# Editing a minibinder against a nucleotidyltransferase domain protein

The target is the polymerase beta nucleotidyltransferase domain-containing protein from Thermoanaerobacterium.

Target sequence: MSIVVHFIICSIKFIGEKYNDIDKMVIYGSRSRGDNRKTSDIDIAVYCKDGSHKGAIYCDLDDINTLLKLDIVFIDDNTDKKLLDNINRDGVII

Starting binder sequence: SDAEDAERLAAAFLEVPRRRGEESLFQRAMNLFASLSDEDLRELVDIVLADPSLFEDLYSRLRDAIARGDREAFARTARRFIAENPQ

Computed backbone of the complex, before any changes:
Amino acid sequence: MSIVVHFIICSIKFIGEKYNDIDKMVIYGSRSRGDNRKTSDIDIAVYCKDGSHKGAIYCDLDDINTLLKLDIVFIDDNTDKKLLDNINRDGVII
Amino acid sequence: SDAEDAERLAAAFLEVPRRRGEESLFQRAMNLFASLSDEDLRELVDIVLADPSLFEDLYSRLRDAIARGDREAFARTARRFIAENPQ
Repeated sequence: MSIVVHFIICSIKFIGEKYNDIDKMVIYGSRSRGDNRKTSDIDIAVYCKDGSHKGAIYCDLDDINTLLKLDIVFIDDNTDKKLLDNINRDGVII
Repeated sequence: SDAEDAERLAAAFLEVPRRRGEESLFQRAMNLFASLSDEDLRELVDIVLADPSLFEDLYSRLRDAIARGDREAFARTARRFIAENPQ
């Protein structure tokens, strides 16, 4: 994983510490498995206690100005089971 | 490792703006660092981790570009700093 990608992960971690509403954030998909390409998206699952700050959290994550696409999903009771299975299998808590 | 080096730089970069009352610029600074090429970012990291006293100088030079969100000025200043501090 390149140093730029690690720096992006540090930025995501900082956002996670900013909001008490965030239970955890999980990197999943090809980057968590290590079979990614250099240009692959960064897949991020966000778990919130009550979701009162989802808009602010999304804006902070979306403001990360990188050439890589950040693919952000908020996990709740309606989340697709196949997606949950992928995150639970492959995910790395950050 | 690249992960450890990135964490050390991020932590150090938070400390300088905090001491100057500019903590609000931290997220924008991180976003601008993430927009650099792998090569340039690696060079910056090597320079400032080898000589932490240079980090205050680096921040001072980058500060205006960070405040404006000026990606091109940020990258230009970073490359000049690298050229001035050959490893």

Every structure here is computed, and every binding outcome is inferred from those structures rather than measured.

## The binder's helices around target Phe7

Is A3H+M30D+D38V expected to enhance or reduce the starting binder's affinity? It is expected to reduce it greatly, so the starting design remains the baseline, the design to beat. Before the edits, binder Ala3 in helix 1 touches target His6, and binder Met30 in helix 2 lies against target Phe7, Cys10 and Ser11. In helix 3, binder Asp38 hydrogen-bonds to target Ser2 and touches Val4. The variant cannot be placed reliably on the target. Burying a charge at position 30 is a plausible cause, though the edits cannot be separated.

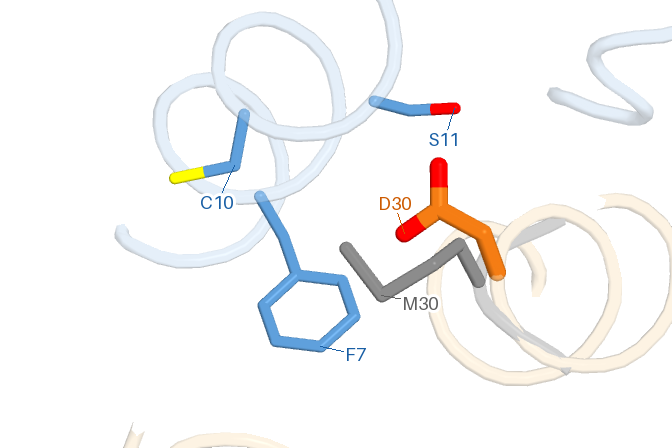
M30D laid onto the earlier design's pose near target Phe7, Cys10 and Ser11, with the old side chain gray, the new one orange and target residues blue. Throughout, dashed lines are the polar contacts of just the one model drawn; the text goes by what most predictions agree on, which may be fewer bonds.

Is L9F+P17F+F26M likely to make the binder stickier toward the target? Yes, likely stickier, and this becomes the baseline. Binder residue 9 in helix 1 still meets target Phe7, and binder residue 26 in helix 2 still meets target Phe14. Binder residue 17 makes no lasting contact in either form. The new ring at position 9 may pack better, or removing proline may steady helix 1, but the contacts do not say which.

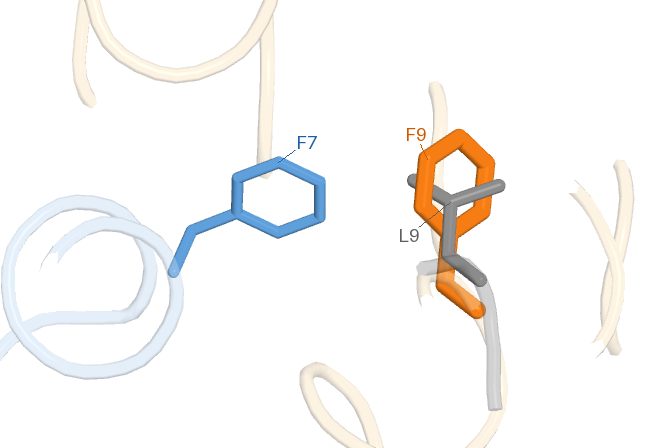
L9F beside target Phe7.

With a budget only for variants predicted to improve binding, does M30H qualify? It doesn't; predicted binding goes down, and the baseline stays. Binder His30 keeps methionine's contacts with target Phe7 and Ser11 but loses Cys10. Because this edit stands alone, it suggests that a flexible, nonpolar chain suits the patch better than a polar ring.

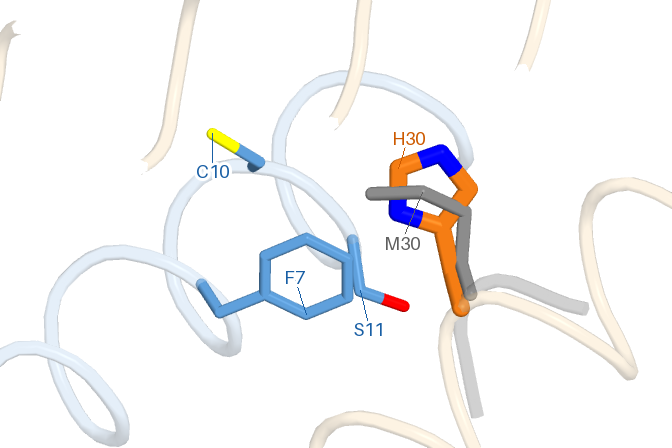
M30H beside target Phe7, Cys10 and Ser11.

Does M26V+M30F+R71E compromise recognition of the target? No, predicted recognition is about the same, and the baseline is kept. Binder Val26 still touches target Phe14, while binder Phe30 keeps target Phe7 and Ser11 and trades Cys10 for Phe14. Binder residue 71, in helix 5, only grazes target Asn65 with either charge. Elsewhere, binder Gln27 gains a hydrogen bond to target Ser11, and binder Ala6 leaves target Phe7. Gains and losses may cancel.

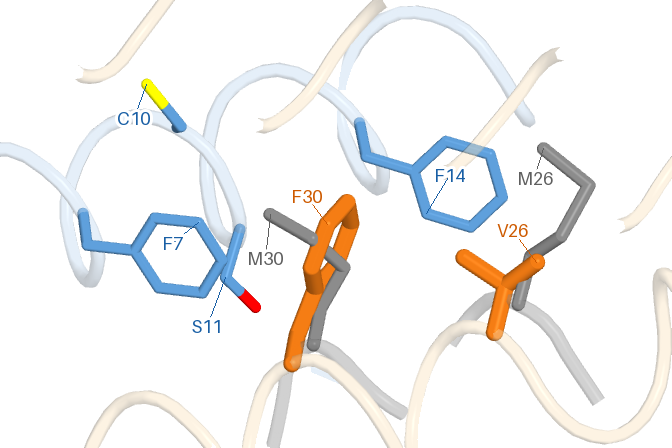
M30F+M26V among target Phe7, Cys10, Ser11 and Phe14.

Is binding preserved, improved or reduced following L41F? It is predicted to improve, and the edit joins the baseline. From helix 3, binder Phe41 meets target Ile3, Val4 and Phe7, just as leucine does. With the partners unchanged, the larger side chain presumably fills this hydrophobic patch more fully in this design.

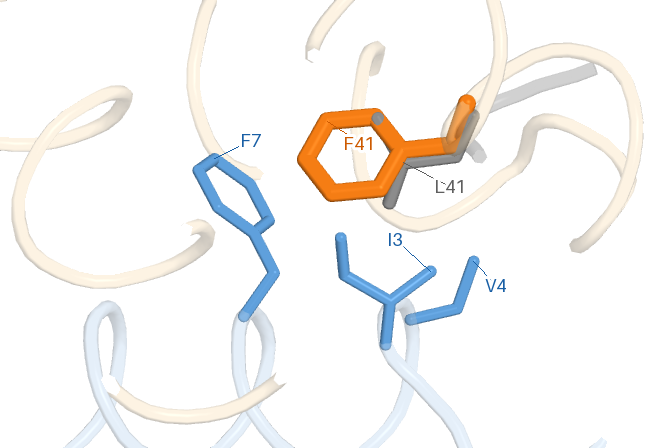
L41F against target Ile3, Val4 and Phe7.

## Target Phe14 and its neighbors

Is L14R+M26F+F41L expected to be affinity-enhancing or affinity-reducing? It is expected to be enhancing, and all three edits carry forward. Binder Arg14, in helix 1, keeps leucine's contact with target Phe14 and adds a salt bridge to target Glu17. Arginine can do both because its charged tip sits on a hydrocarbon stem.

Binder positions 26 and 41 return to their starting residues with the same partners, while binder Val45 gains target Phe7 and binder Met30 loses target Cys10. The salt bridge is an appealing explanation, but it is not isolated, and this step does not show that leucine beats phenylalanine at position 41.

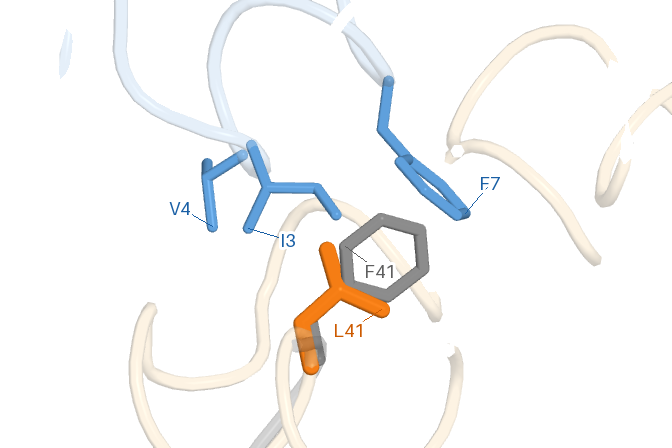
F41L against target Ile3, Val4 and Phe7.

Is A10F+R14Y+R42I likely to make the binder stickier? No, likely less sticky, so the baseline holds. In helix 1, binder Ala10 touches only target Cys10, whereas phenylalanine there also reaches Ser11 and Phe14. Binder Tyr14 stays against target Phe14 but cannot form the salt bridge, and binder residue 42 in helix 3 keeps target Ile3. The lost charge pair or crowding at position 10 may outweigh the added contact.

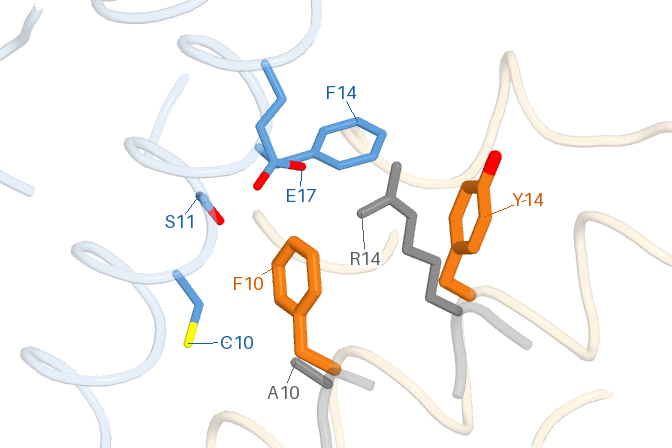
A10F+R14Y near target Cys10, Ser11, Phe14 and Glu17.

## Binder helix 2 and the surface near target Ile64

If only predicted improvements are worth paying for, does A6I+Q27V+L41F qualify? It doesn't; predicted binding falls sharply, and the edits are dropped. Binder Ile6 in helix 1 adds target Ile3 to alanine's partners, His6 and Phe7. Binder Val27 in helix 2 keeps target Phe14 but exchanges Ile15 for Ser11 and Ile64. Binder Phe41 now misses target Val4, and binder Asp38 loses both target Ser2 and Val4. Since L41F alone is favorable in an earlier baseline, the new branched side chains may be shifting the helices, although the blame cannot be assigned.

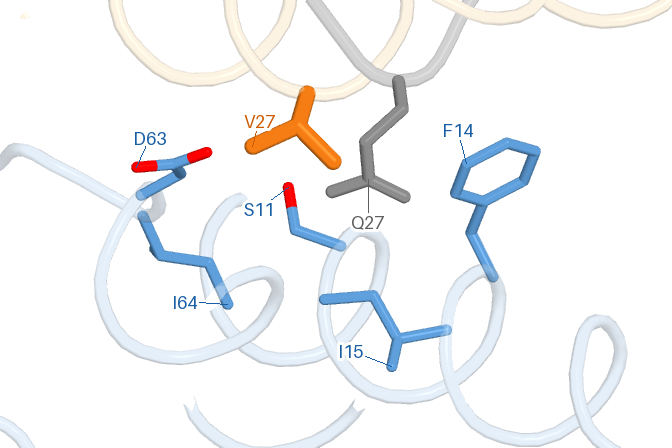
Q27V among target Ser11, Phe14, Ile15, Asp63 and Ile64.

Does D2P+A3E+N31A compromise recognition? No, modelled recognition is essentially unaffected, and the baseline stays. At the start of helix 1, binder residues 2 and 3 still touch target Ile3 and His6, respectively. Binder Ala31 in helix 2 keeps target Ile64 but gives up asparagine's hydrogen bonds to target Ser11 and the Asp63 backbone. Those bonds may be worth little on balance, since polar groups must shed water to form them.

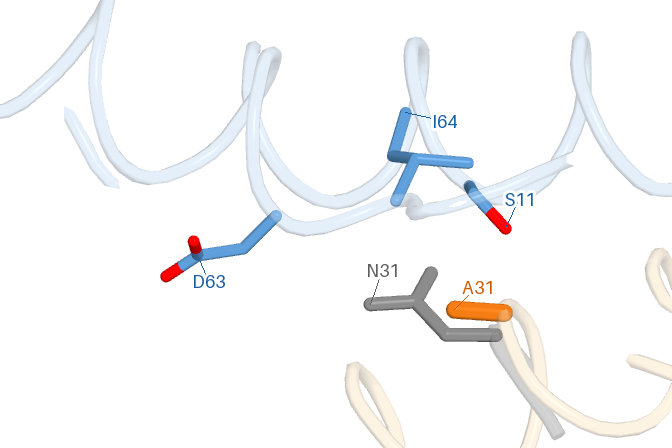
N31A near target Ser11, Asp63 and Ile64.

Is binding preserved, improved or reduced following A3Q+F26L+M30Y? It is predicted to be reduced, so none of these edits is kept. Binder Gln3 still touches target His6, and binder Leu26 still touches target Phe14. Binder Met30 meets only target Phe7 in this baseline; tyrosine adds Ser11 and Phe14, while binder Val45 loses target Phe7. A polar group at position 30 may again be costly, though the smaller side chain at 26 could also matter.

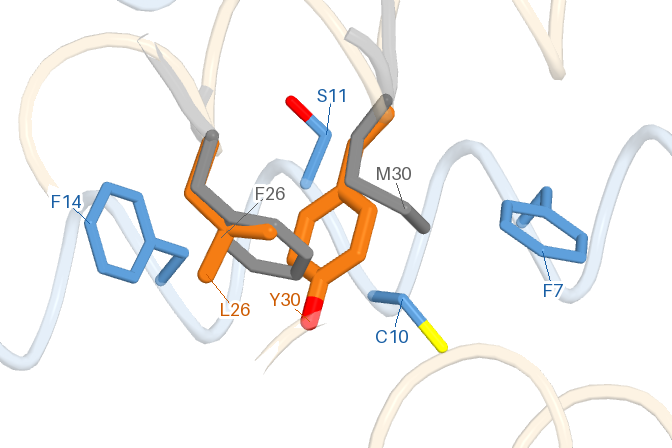
M30Y+F26L among target Phe7, Cys10, Ser11 and Phe14.

Is S35T expected to enhance or reduce affinity? It is expected to do neither, and serine stays. Binder residue 35, in helix 2, only brushes target Asn65 in either form, so the extra methyl group probably has little to press against.

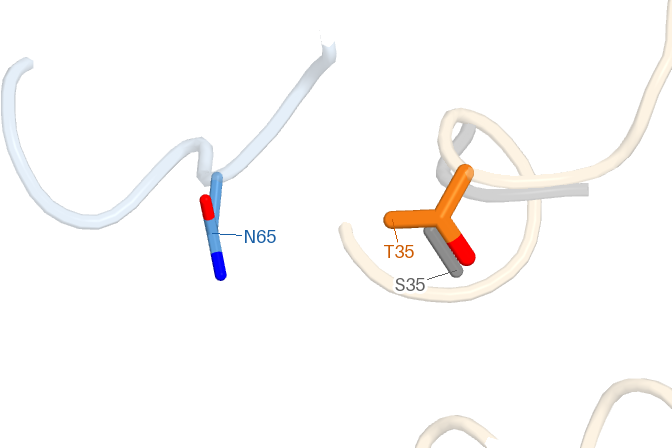
S35T beside target Asn65.

## Target Val4, Ile8 and the Asn65 loop

Is E7S+A34L+D38I likely to make the binder stickier? Yes, likely stickier, and it becomes the baseline. In helix 2, binder Ala34 scarcely reaches the target, but leucine there rests against target Phe7, Ile8 and Asn65. Binder Ile38 keeps target Val4 and gives up the hydrogen bond to Ser2. In helix 1, binder Ser7 loses glutamate's salt bridge to target Lys13 and merely skims Cys10.

Meanwhile, binder Asn31 gains hydrogen bonding with target Asn65, and binder Glu23 reaches target Phe14. Better hydrophobic packing and a closer fit to the loop plausibly repay the lost polar contacts.

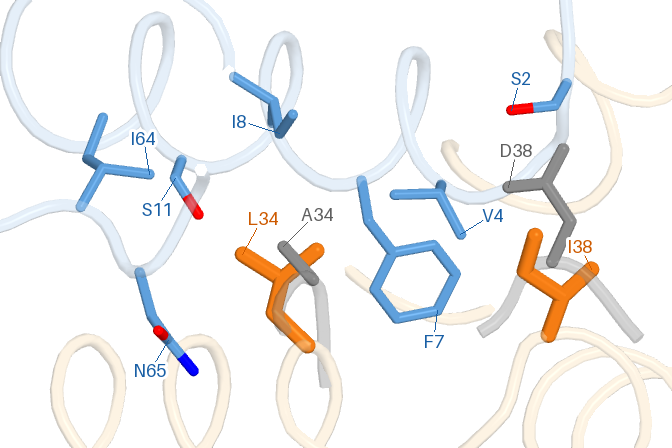
A34L+D38I near target Ser2, Val4, Phe7, Ile8 and Asn65.

On a budget reserved for predicted gains, does A3E+L34A+I38D qualify? It doesn't; computed binding goes down, and the baseline stands. Binder Glu3 keeps target His6, but binder Ala34 loses leucine's close packing. Binder Asp38 recovers its hydrogen bond to target Ser2, while binder Asn31 trades its bonds with target Asn65 for bonding to Ser11. Because A3E also appears in a neutral step, the result points to binder Leu34 and Ile38 as a useful pair, without separating them.

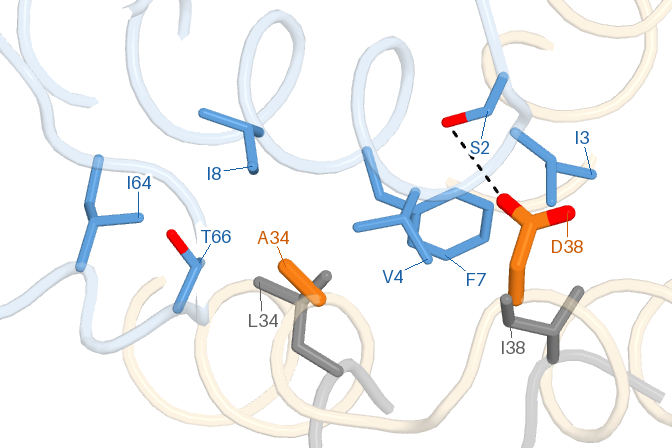
L34A+I38D near target Ser2, Val4, Phe7, Ile8 and Thr66.

## Around target His6 and Phe7

Does E23R+F33Y+L41M compromise recognition? Yes, predicted recognition is severely compromised, and the baseline is unchanged. In helix 2, binder Arg23 loses glutamate's contact with target Phe14, while binder Tyr33 stays on target Phe7 with an added hydroxyl. Binder residue 41 moves from target Phe7 to Val4. Binder Leu34 also loses target Phe7 and Ile8, and binder Val45 loses target Ile3. The hydrophobic center seems disturbed, though any of the edits could contribute.

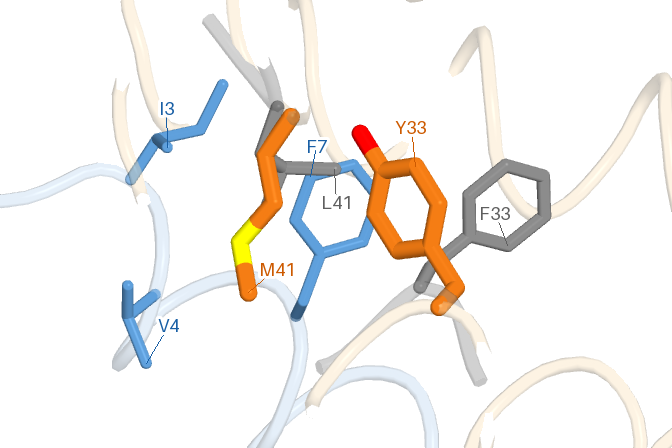
L41M+F33Y against target Ile3, Val4 and Phe7.

Is binding preserved, improved or reduced following A3E+F9I+F33N? It is predicted to be greatly reduced, so the baseline holds. Binder Glu3 and Ile9 keep target His6 and Phe7, respectively. Binder Asn33, however, loses phenylalanine's hold on target Phe7, and binder Leu34 slips off that ring too. Putting a small polar side chain beside it is a likely cause, although F9I also removes an aromatic partner.

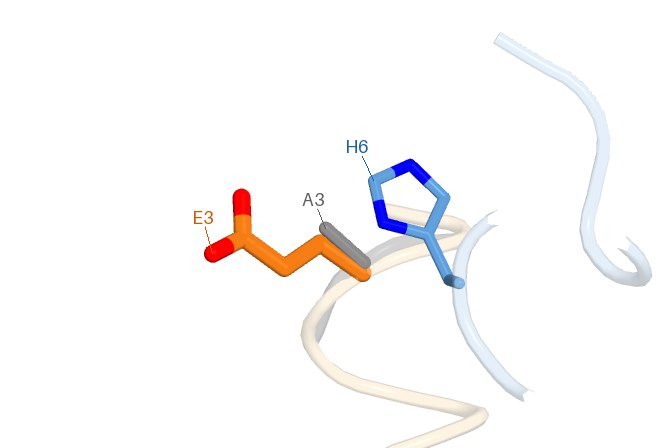
A3E beside target His6.

Is A3K expected to be affinity-enhancing or affinity-reducing? It is expected to be neither, and alanine stays. Binder Lys3 touches target His6 as alanine does and finds no new partner, which suggests that this position tolerates a longer, charged side chain without profiting from it.

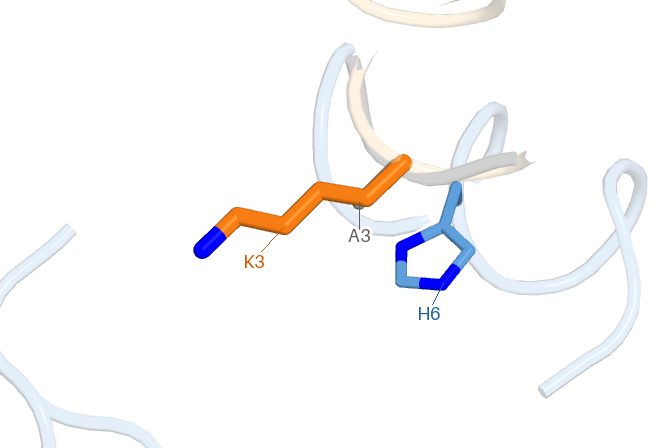
A3K beside target His6.

## The whole interface

The best design in the series is the baseline established by E7S+A34L+D38I. It differs from the start by E7S+L9F+L14R+P17F+A34L+D38I, is predicted to bind far better, and has a confidently modelled interface.

Final binder sequence: SDAEDASRFAAAFREVFRRRGEESLFQRAMNLFLSLSIEDLRELVDIVLADPSLFEDLYSRLRDAIARGDREAFARTARRFIAENPQ

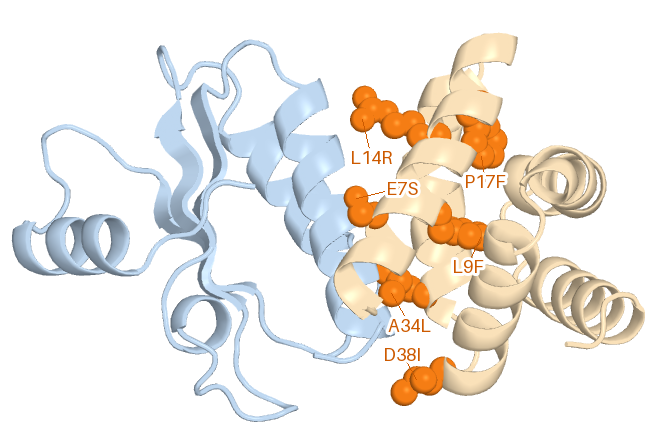
The final complex, with the target pale blue, the binder pale orange and side chains that differ from the start as orange spheres.

The predictions favor a nonpolar enclosure for target Phe7, built from aromatic binder residues at 9 and 33, methionine at 30, leucine at 34 and valine at 45. Leucine serves at binder position 41, where phenylalanine helps in one setting. Binder Leu34 and Ile38 are favored together, extending the packing to target Ile8, Asn65 and Val4. Around target Phe14, the favored arrangement has a hydrophobic binder residue at 26 and an arginine at 14 that also reaches target Glu17.

Binder positions 3 and 35 appear tolerant, and the polar contacts from 7, 31 and 38 appear expendable in the combinations tried. The predictions argue against polar or charged side chains at binder position 30. On the evidence of combined edits only, they also discourage added polarity at 33, extra bulk at 6 and 10, and valine at 27.